# Substitutions in a minibinder against a DUF7678 domain-containing protein

Target, a DUF7678 domain-containing protein: MWSEGILTGPKTGVPYKYWVKHYEEGSEFGIDGGRISKLTIRRLNDHRDLCNYDRGWDVKPAGEVRAVYAMILEKYN

Starting minibinder: DEPILEIELRYEAEGEVREVTSYLPPSVFEASAKRFHEEVLSDPSIPKDSDYYQYAKALYAAYKEYLAAAAQ

Predicted structure:
């Protein structure tokens, strides 16, 4: 199942768009064994992908993106 | 030690309705709203139907309403 949305960076006010693929149950492919198997977080002012997980880490969140990431995990993981 | 404002935004971008709740202290709200007004809403290279433009427009409008309420 895919979901998407927009969340705000708490230090900058900048909008981030995310796309998340999630399941009803966690797996070895999920973040921390959770339900999320794919996640992209894109900063909308410059279109940079600042978080990317695809059954394993490609780009780990840093800075304020960690707060955005935590909100997504709370909702879907 | 600022309080966190809950700012609800609703706008249409790229043919879809967006509902975003922004949690910002007043200092970040002011700084980001002013920056968006100066750098995004005046920039002809940013598509007006884009998420970035419409978010910036909605946030700045919410900031103007916030200022009007504070002046009462």
């Amino acid at each position: 199942m895919w979901s998407e949305g927009i969340l705000t960076g708490p230090k900058t006010g900048v909008p981030y768009k995310y796309w998340v693929k999630h399941y009803e149950e966690g797996s070895e492919f999920g973040i921390d064994g959770g339900r999320i198997s794919k996640l992209t977080i894109r900063r909308l002012n410059d279109h940079r992908d600042l978080c990317n997980y695809d059954r394993g880490w490609d780009v780990k969140p840093a800075g304020e993106v960690r707060a955005v990431y935590a909100m997504i995990l709370e909702k879907y993981n | 030690d600022e309080p966190i404002l809950e700012i609800e935004l609703r706008y249409e971008a790229e043919g879809e309705v967006r509902e975003v709740t922004s949690y910002l202290p007043p200092s970040v709200f002011e700084a980001s709203a002013k920056r968006f007004h100066e750098e995004v809403l005046s920039d002809p290279s940013i598509p007006k139907d884009s998420d970035y433009y419409q978010y910036a427009k909605a946030l700045y409008a919410a900031y103007k309403e916030y200022l009007a309420a504070a002046a009462q």

All structures here were computed rather than measured, as was every verdict on whether a substitution helped or hurt binding.

## 1. Y23V

Binder Y23, on strand 2, only grazed target P10. With valine there, predicted binding was greatly reduced, and the starting sequence remained the working design. The mutant could not be placed reliably on the target. So slight a contact does not explain this; the ring may have supported the binder's own fold.

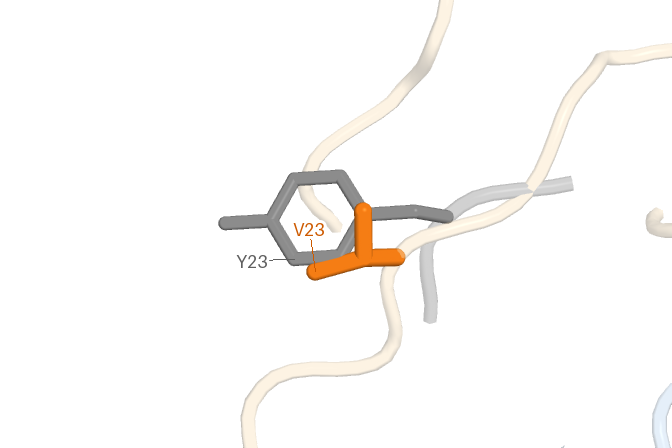
Y23V, with no target residue near enough to draw; close-ups show old side chains in gray, new ones in orange and target residues in blue. Dashes in these pictures mark polar contacts in a single prediction; the discussion ignores those that don't recur across predictions.

## 2. Y55V

On binder helix 2, Y55 lay against target P15 and hydrogen-bonded to T8 and the backbone of G13. The valine mutant was a better predicted binder and became the working design.

V55 packed against target I6, P15 and L44. Binder Y11 now reached target I6, and binder E19 and T21 formed backbone hydrogen bonds with it, while binder L24 lost target T8 and binder D51 lost I6. Removing the bulky ring probably let strand 2 pair with the target's strand, outweighing the lost tyrosine bonds.

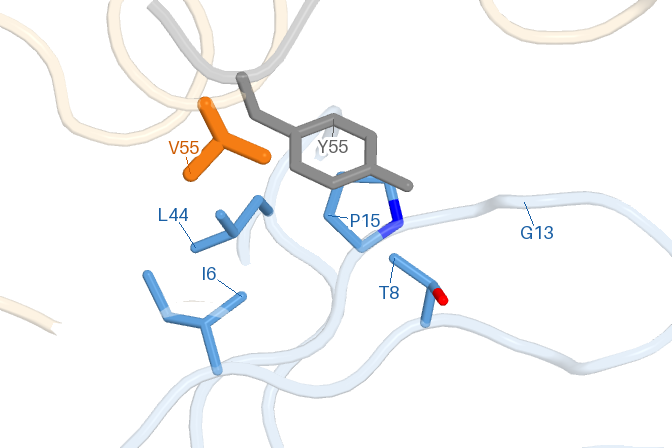
Y55V among target I6, T8, G13, P15 and L44.

## 3. Y11E and V20K

Binder Y11, on strand 1, and V20, on strand 2, both rested on target I6. The double mutant was a far poorer predicted binder and was dropped. No dependable complex emerged. Charges beside a hydrophobic isoleucine are plausibly costly, though neither substitution was tested alone.

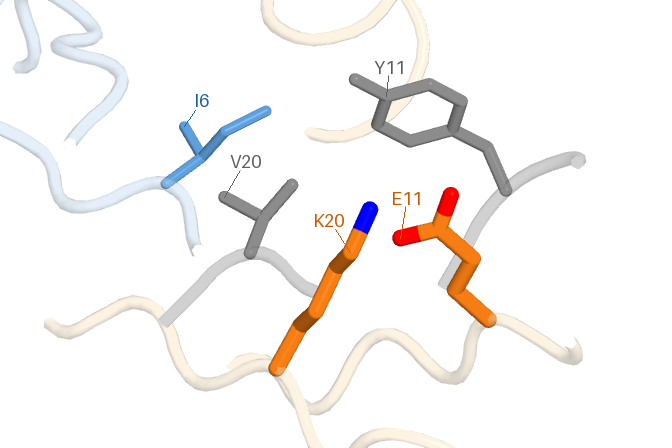
Y11E and V20K near target I6, superimposed on the earlier pose.

## 4. R18V and V28I

Binder R18, on strand 2, sat near the like charge of target K17, while V28, on helix 1, contacted target K11 and T12. Together the substitutions were expected to enhance affinity, and both joined Y55V in the working design.

V18 packed on target I6, and I28 kept its loop contacts. Binder T21 added a backbone hydrogen bond to target T8, binder S32 met target G13, and binder D51 hydrogen-bonded to target H47. Trading repulsion for hydrophobic contact may have helped, as may the larger isoleucine; their shares cannot be separated.

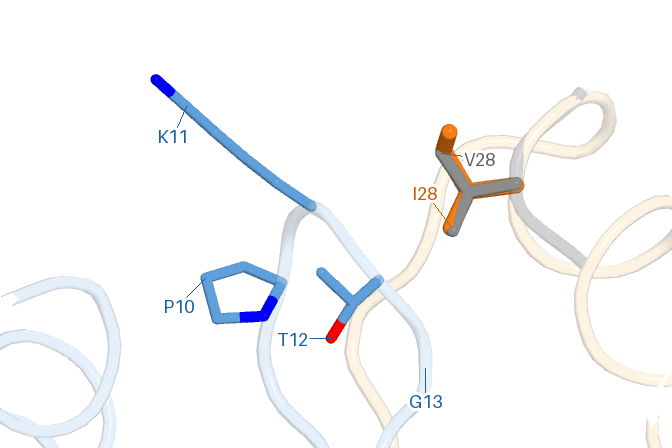
V28I beside target P10, K11, T12 and G13.

## 5. Y52Q and L59V

On binder helix 2, Y52 lay across target P15, L44 and N45, whereas L59 just brushed T8. Predicted binding fell sharply, and the pair was discarded. The mutant's placement was uncertain. Losing the broad aromatic face could account for this, but so could shortening the leucine.

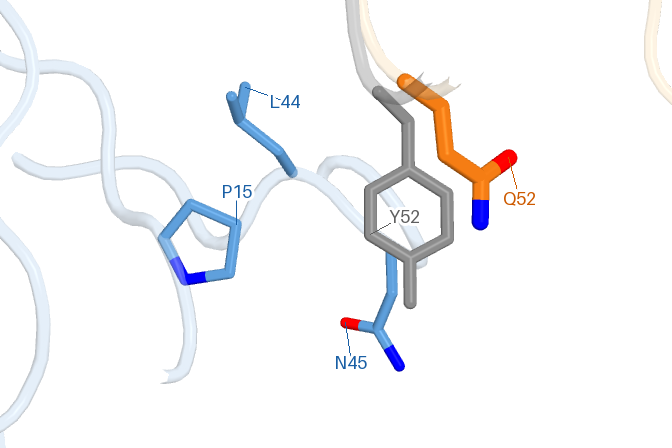
Y52Q with target P15, L44 and N45, overlaid on the earlier pose.

## 6. S22L

Binder S22, on strand 2, nestled against target T8 and hydrogen-bonded to it. Leucine was expected to reduce affinity greatly and was not kept. No convincing binding arrangement was found. Leucine lacks the hydroxyl and was probably too large for the space beside the paired strands.

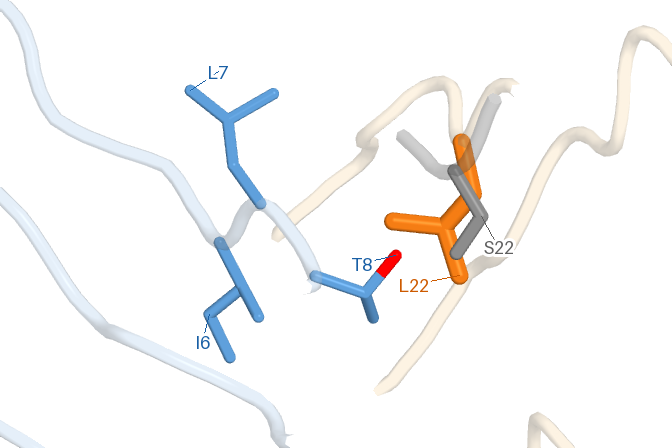
S22L against target I6, L7 and T8, superimposed on the earlier pose.

## 7. V18W

Binder V18 rested on target I6. The tryptophan mutant was a poorer predicted binder, so valine stayed.

W18 spread over target E4, G5, I6, K17 and W19, and binder D51 formed a salt bridge with K17, but binder V55 lost I6. The large ring may have gained its wider reach at the expense of the central packing.

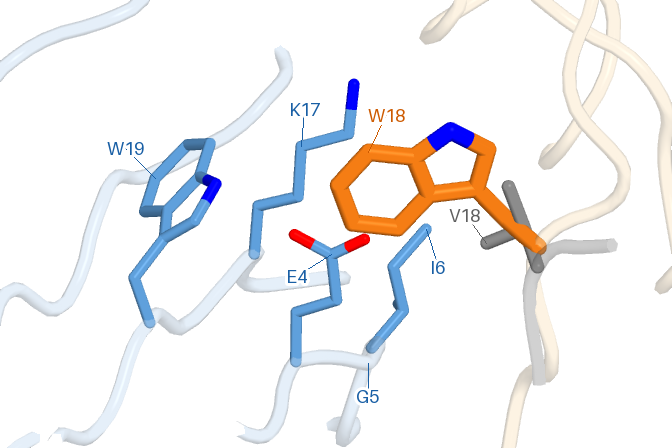
V18W with target E4, G5, I6, K17 and W19.

## 8. I28M and L59W

Binder I28 leaned on target K11 and T12, and binder L59 lightly touched T8. This pair greatly reduced predicted binding and was set aside. The complex could not be modelled with confidence. Tryptophan may have crowded the binder's interior, or flexible methionine may have supported the target loop less well.

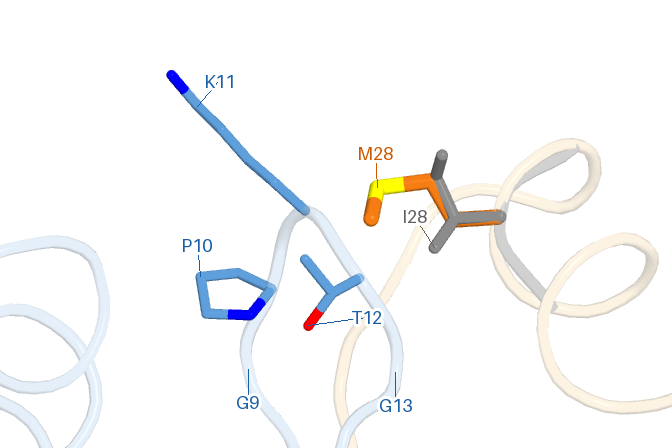
I28M by the target segment from G9 to G13, overlaid on the earlier pose.

## 9. V20W

Binder V20 packed against target I6. Tryptophan made a much poorer predicted binder and was rejected.

W20 still touched I6, but binder V18 lost that contact, binder E19 lost its backbone bond to I6, and binder E16 moved away from target E4. The ring seems to have pried apart this end of the paired strands.

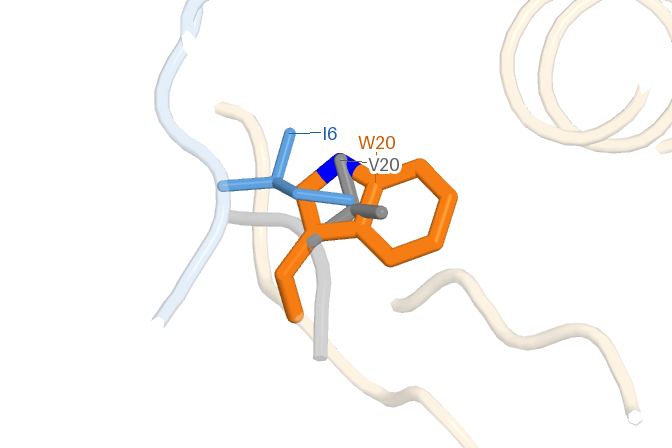
V20W next to target I6.

## 10. E19D and F36M

Binder E19 hydrogen-bonded to target I6 through its backbone, and F36, on helix 1, packed on target P15. Predicted binding was reduced, and neither substitution was retained.

D19 kept the backbone bond, while M36 scarcely reached P15. Binder S32 gained a hydrogen bond to the target G13 backbone, and binder D51 exchanged its H47 bond for a salt bridge with target K17. Weaker proline packing or aspartate's low strand propensity could be responsible.

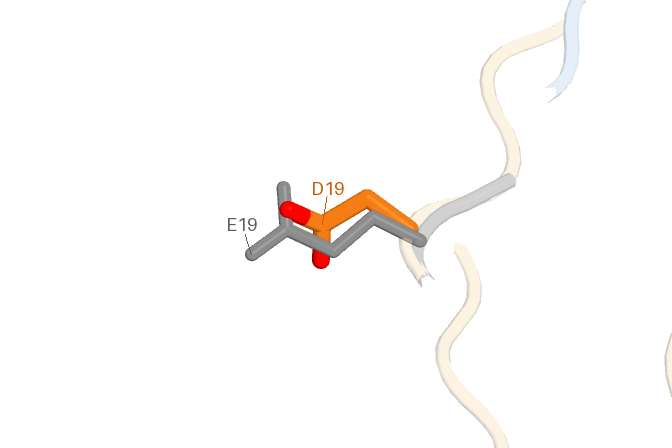
E19D, with no target residue close enough to be shown.

## 11. V18S

The valine at binder position 18 covered part of target I6. Serine was expected to reduce affinity substantially, leaving the working design as it was.

S18 only skimmed target E4, and binder D51 again switched from target H47 to K17. Alongside tryptophan and the original arginine, this suggested that the position suited a compact hydrophobic side chain.

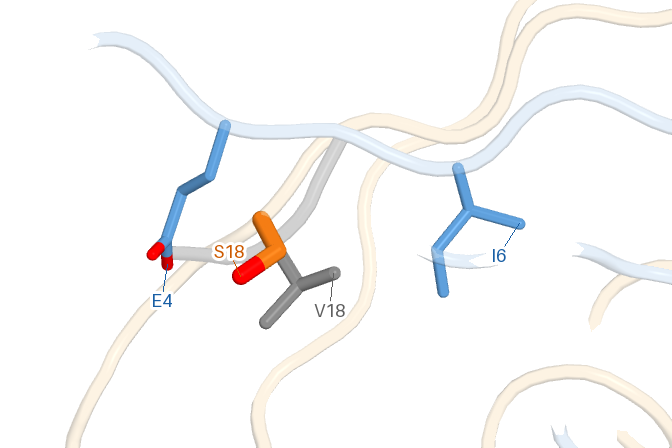
V18S near target E4 and I6.

## 12. L59Q

Binder L59 made only marginal contact with target T8. The glutamine mutant was a far poorer predicted binder and was not pursued.

Q59 grazed target T8 and G13. Binder S32 lost G13, binder E16 drew away from target E4, and binder D51 traded target H47 for K17. The direct contacts explain little; leucine probably helped hold the binder's helices in position.

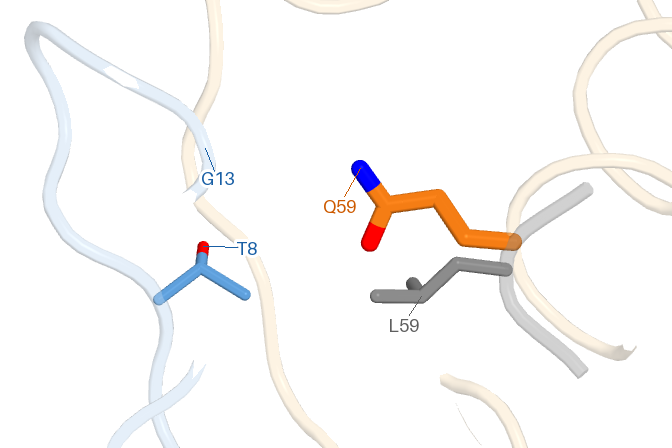
L59Q beside target T8 and G13.

## 13. Y11V and L59V

In the working design, binder Y11 only brushed target I6, as L59 did T8. Predicted binding was strongly reduced, and both original residues stayed.

Neither valine held a stable target contact. The binder shifted, its L24 losing target G13 and its D51 losing the bond to target H47. Shrinking both side chains may have loosened the scaffold.

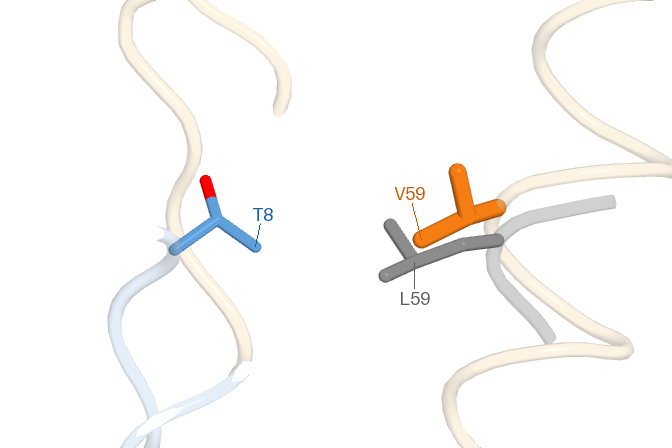
L59V near target T8.

## 14. D51S

Binder D51, on helix 2, lay against target L44 and H47 and hydrogen-bonded to the histidine. Serine gave a much poorer predicted binder, so aspartate was kept. S51 touched only L44. Short and uncharged, it apparently could not engage H47 or offer K17 a salt bridge.

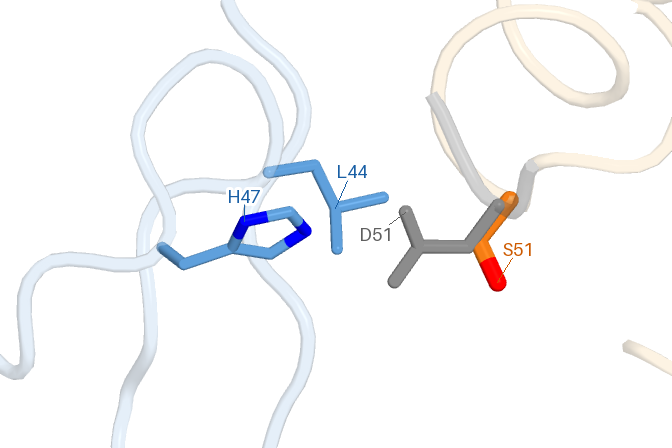
D51S with target L44 and H47.

## 15. E19V and D51F

Binder E19 paired with the target backbone at I6, while binder D51 engaged target L44 and H47. The combination was expected to reduce affinity severely and was abandoned.

The binder adopted a different pose, with F51 on target R66, Y69 and A70 and V19 lacking any persistent contact. Valine can make the same backbone bonds as glutamate, so phenylalanine is the likelier cause, though this was not isolated.

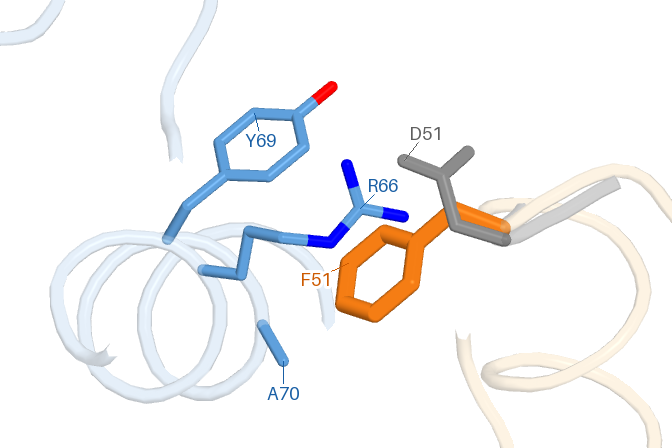
D51F by target R66, Y69 and A70, with the old binder superimposed on the new pose.

## 16. V20M and T21D

Binder V20 contacted target I6; its neighbor T21 packed on target L7 and made backbone hydrogen bonds with I6 and T8. Predicted binding declined, and the pair was not adopted.

M20 still met I6, but D21 kept only the I6 backbone bond. Binder V18 slid from target I6 to G5, and binder D51 turned from target H47 to K17. Replacing two β-branched residues, which favor strands, may have frayed the pairing.

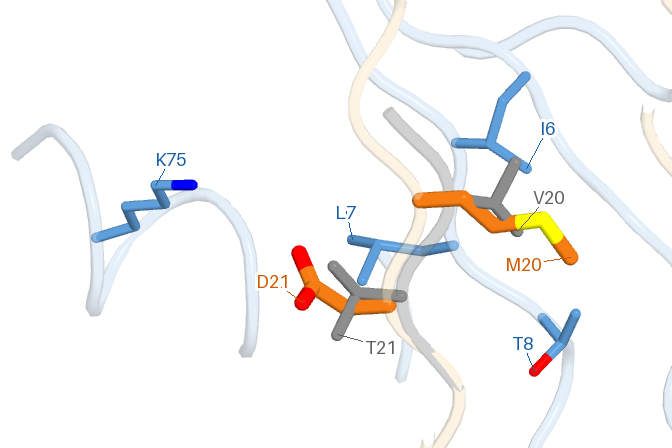
V20M and T21D with target I6, L7, T8 and K75.

## 17. S32G

Binder S32, on helix 1, sat against target G13. Glycine greatly reduced predicted binding and was not carried forward.

G32 had no lasting target contact, and binder D51 swapped target H47 for K17. Glycine probably both left a gap against the target and destabilized the helix.

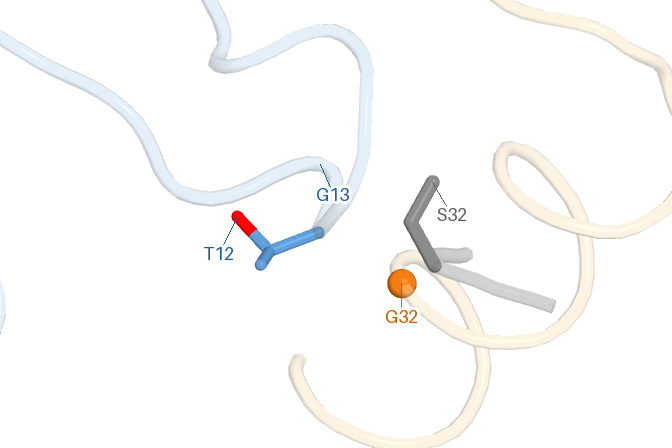
S32G opposite target T12 and G13.

## 18. V20I and D51I

Binder V20 lay on target I6, and binder D51 touched target L44 and hydrogen-bonded to H47. The double mutant was a poorer predicted binder, and the working design stood.

Both isoleucines packed on I6, and I51 also on L44, but the H47 bond was gone. Hydrophobic contact may not have repaid that loss, although V20I could also have contributed.

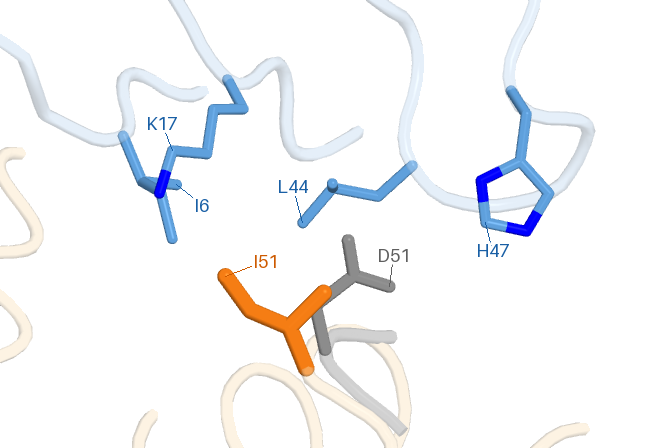
D51I among target I6, K17, L44 and H47.

## 19. R35P

Binder R35, on helix 1, hydrogen-bonded to the backbone of target T12. Proline was expected to reduce affinity drastically and was rejected.

P35 made no consistent target contact. Binder L24 and S32 lost target G13, and binder I28 lost T12. New contacts arose from binder S32, F36 and D51 to target T12, V14 and K17, respectively. Besides removing the hydrogen bond, proline probably distorted the helix facing the loop.

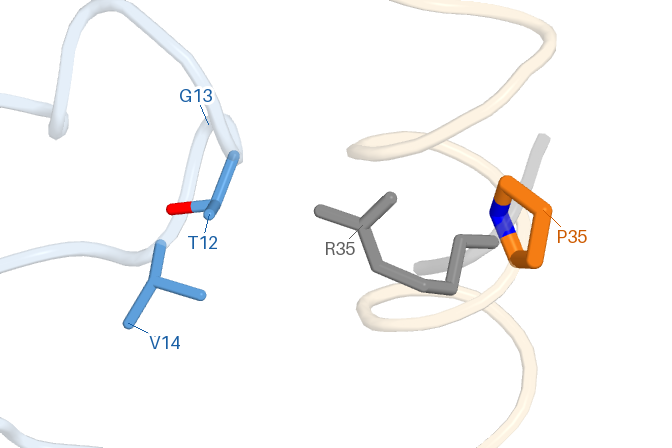
R35P alongside target T12, G13 and V14.

## The final design and the target's preferences

The best design was mutant 4, carrying R18V, V28I and Y55V. It was a far better predicted binder than the starting design, with a confidently modelled interface.

Final sequence: DEPILEIELRYEAEGEVVEVTSYLPPSIFEASAKRFHEEVLSDPSIPKDSDYYQVAKALYAAYKEYLAAAAQ

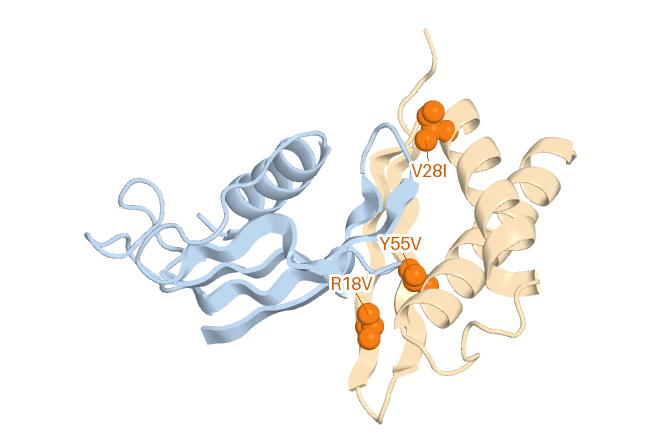
The final complex, with the target in pale blue, the binder in pale orange and side chains that differ from the start as orange spheres.

The predictions favored a binder strand paired with target I6 to T8 through the backbones of binder residues 19 and 21. They favored compact hydrophobic side chains around target I6, with valines at binder positions 18, 20 and 55, and a small hydroxyl at position 22 for target T8.

Along target P10 to G13, the favored arrangement used binder L24 and I28 for packing, S32 for a close fit and R35 for a backbone hydrogen bond. Binder F36 and Y52 gave target P15 aromatic cover, though neither was tested alone. Aspartate was preferred at binder position 51, beside target H47 and K17. Binder Y23 and L59 appeared to matter despite minimal contact, perhaps by supporting the fold.

The predictions argued against bulky rings at binder positions 18, 20 and 55, serine at 18, leucine at 22, and glycine or proline where helix 1 met the target. They also suggested, less directly, keeping charged side chains off the binder strands where they covered target I6.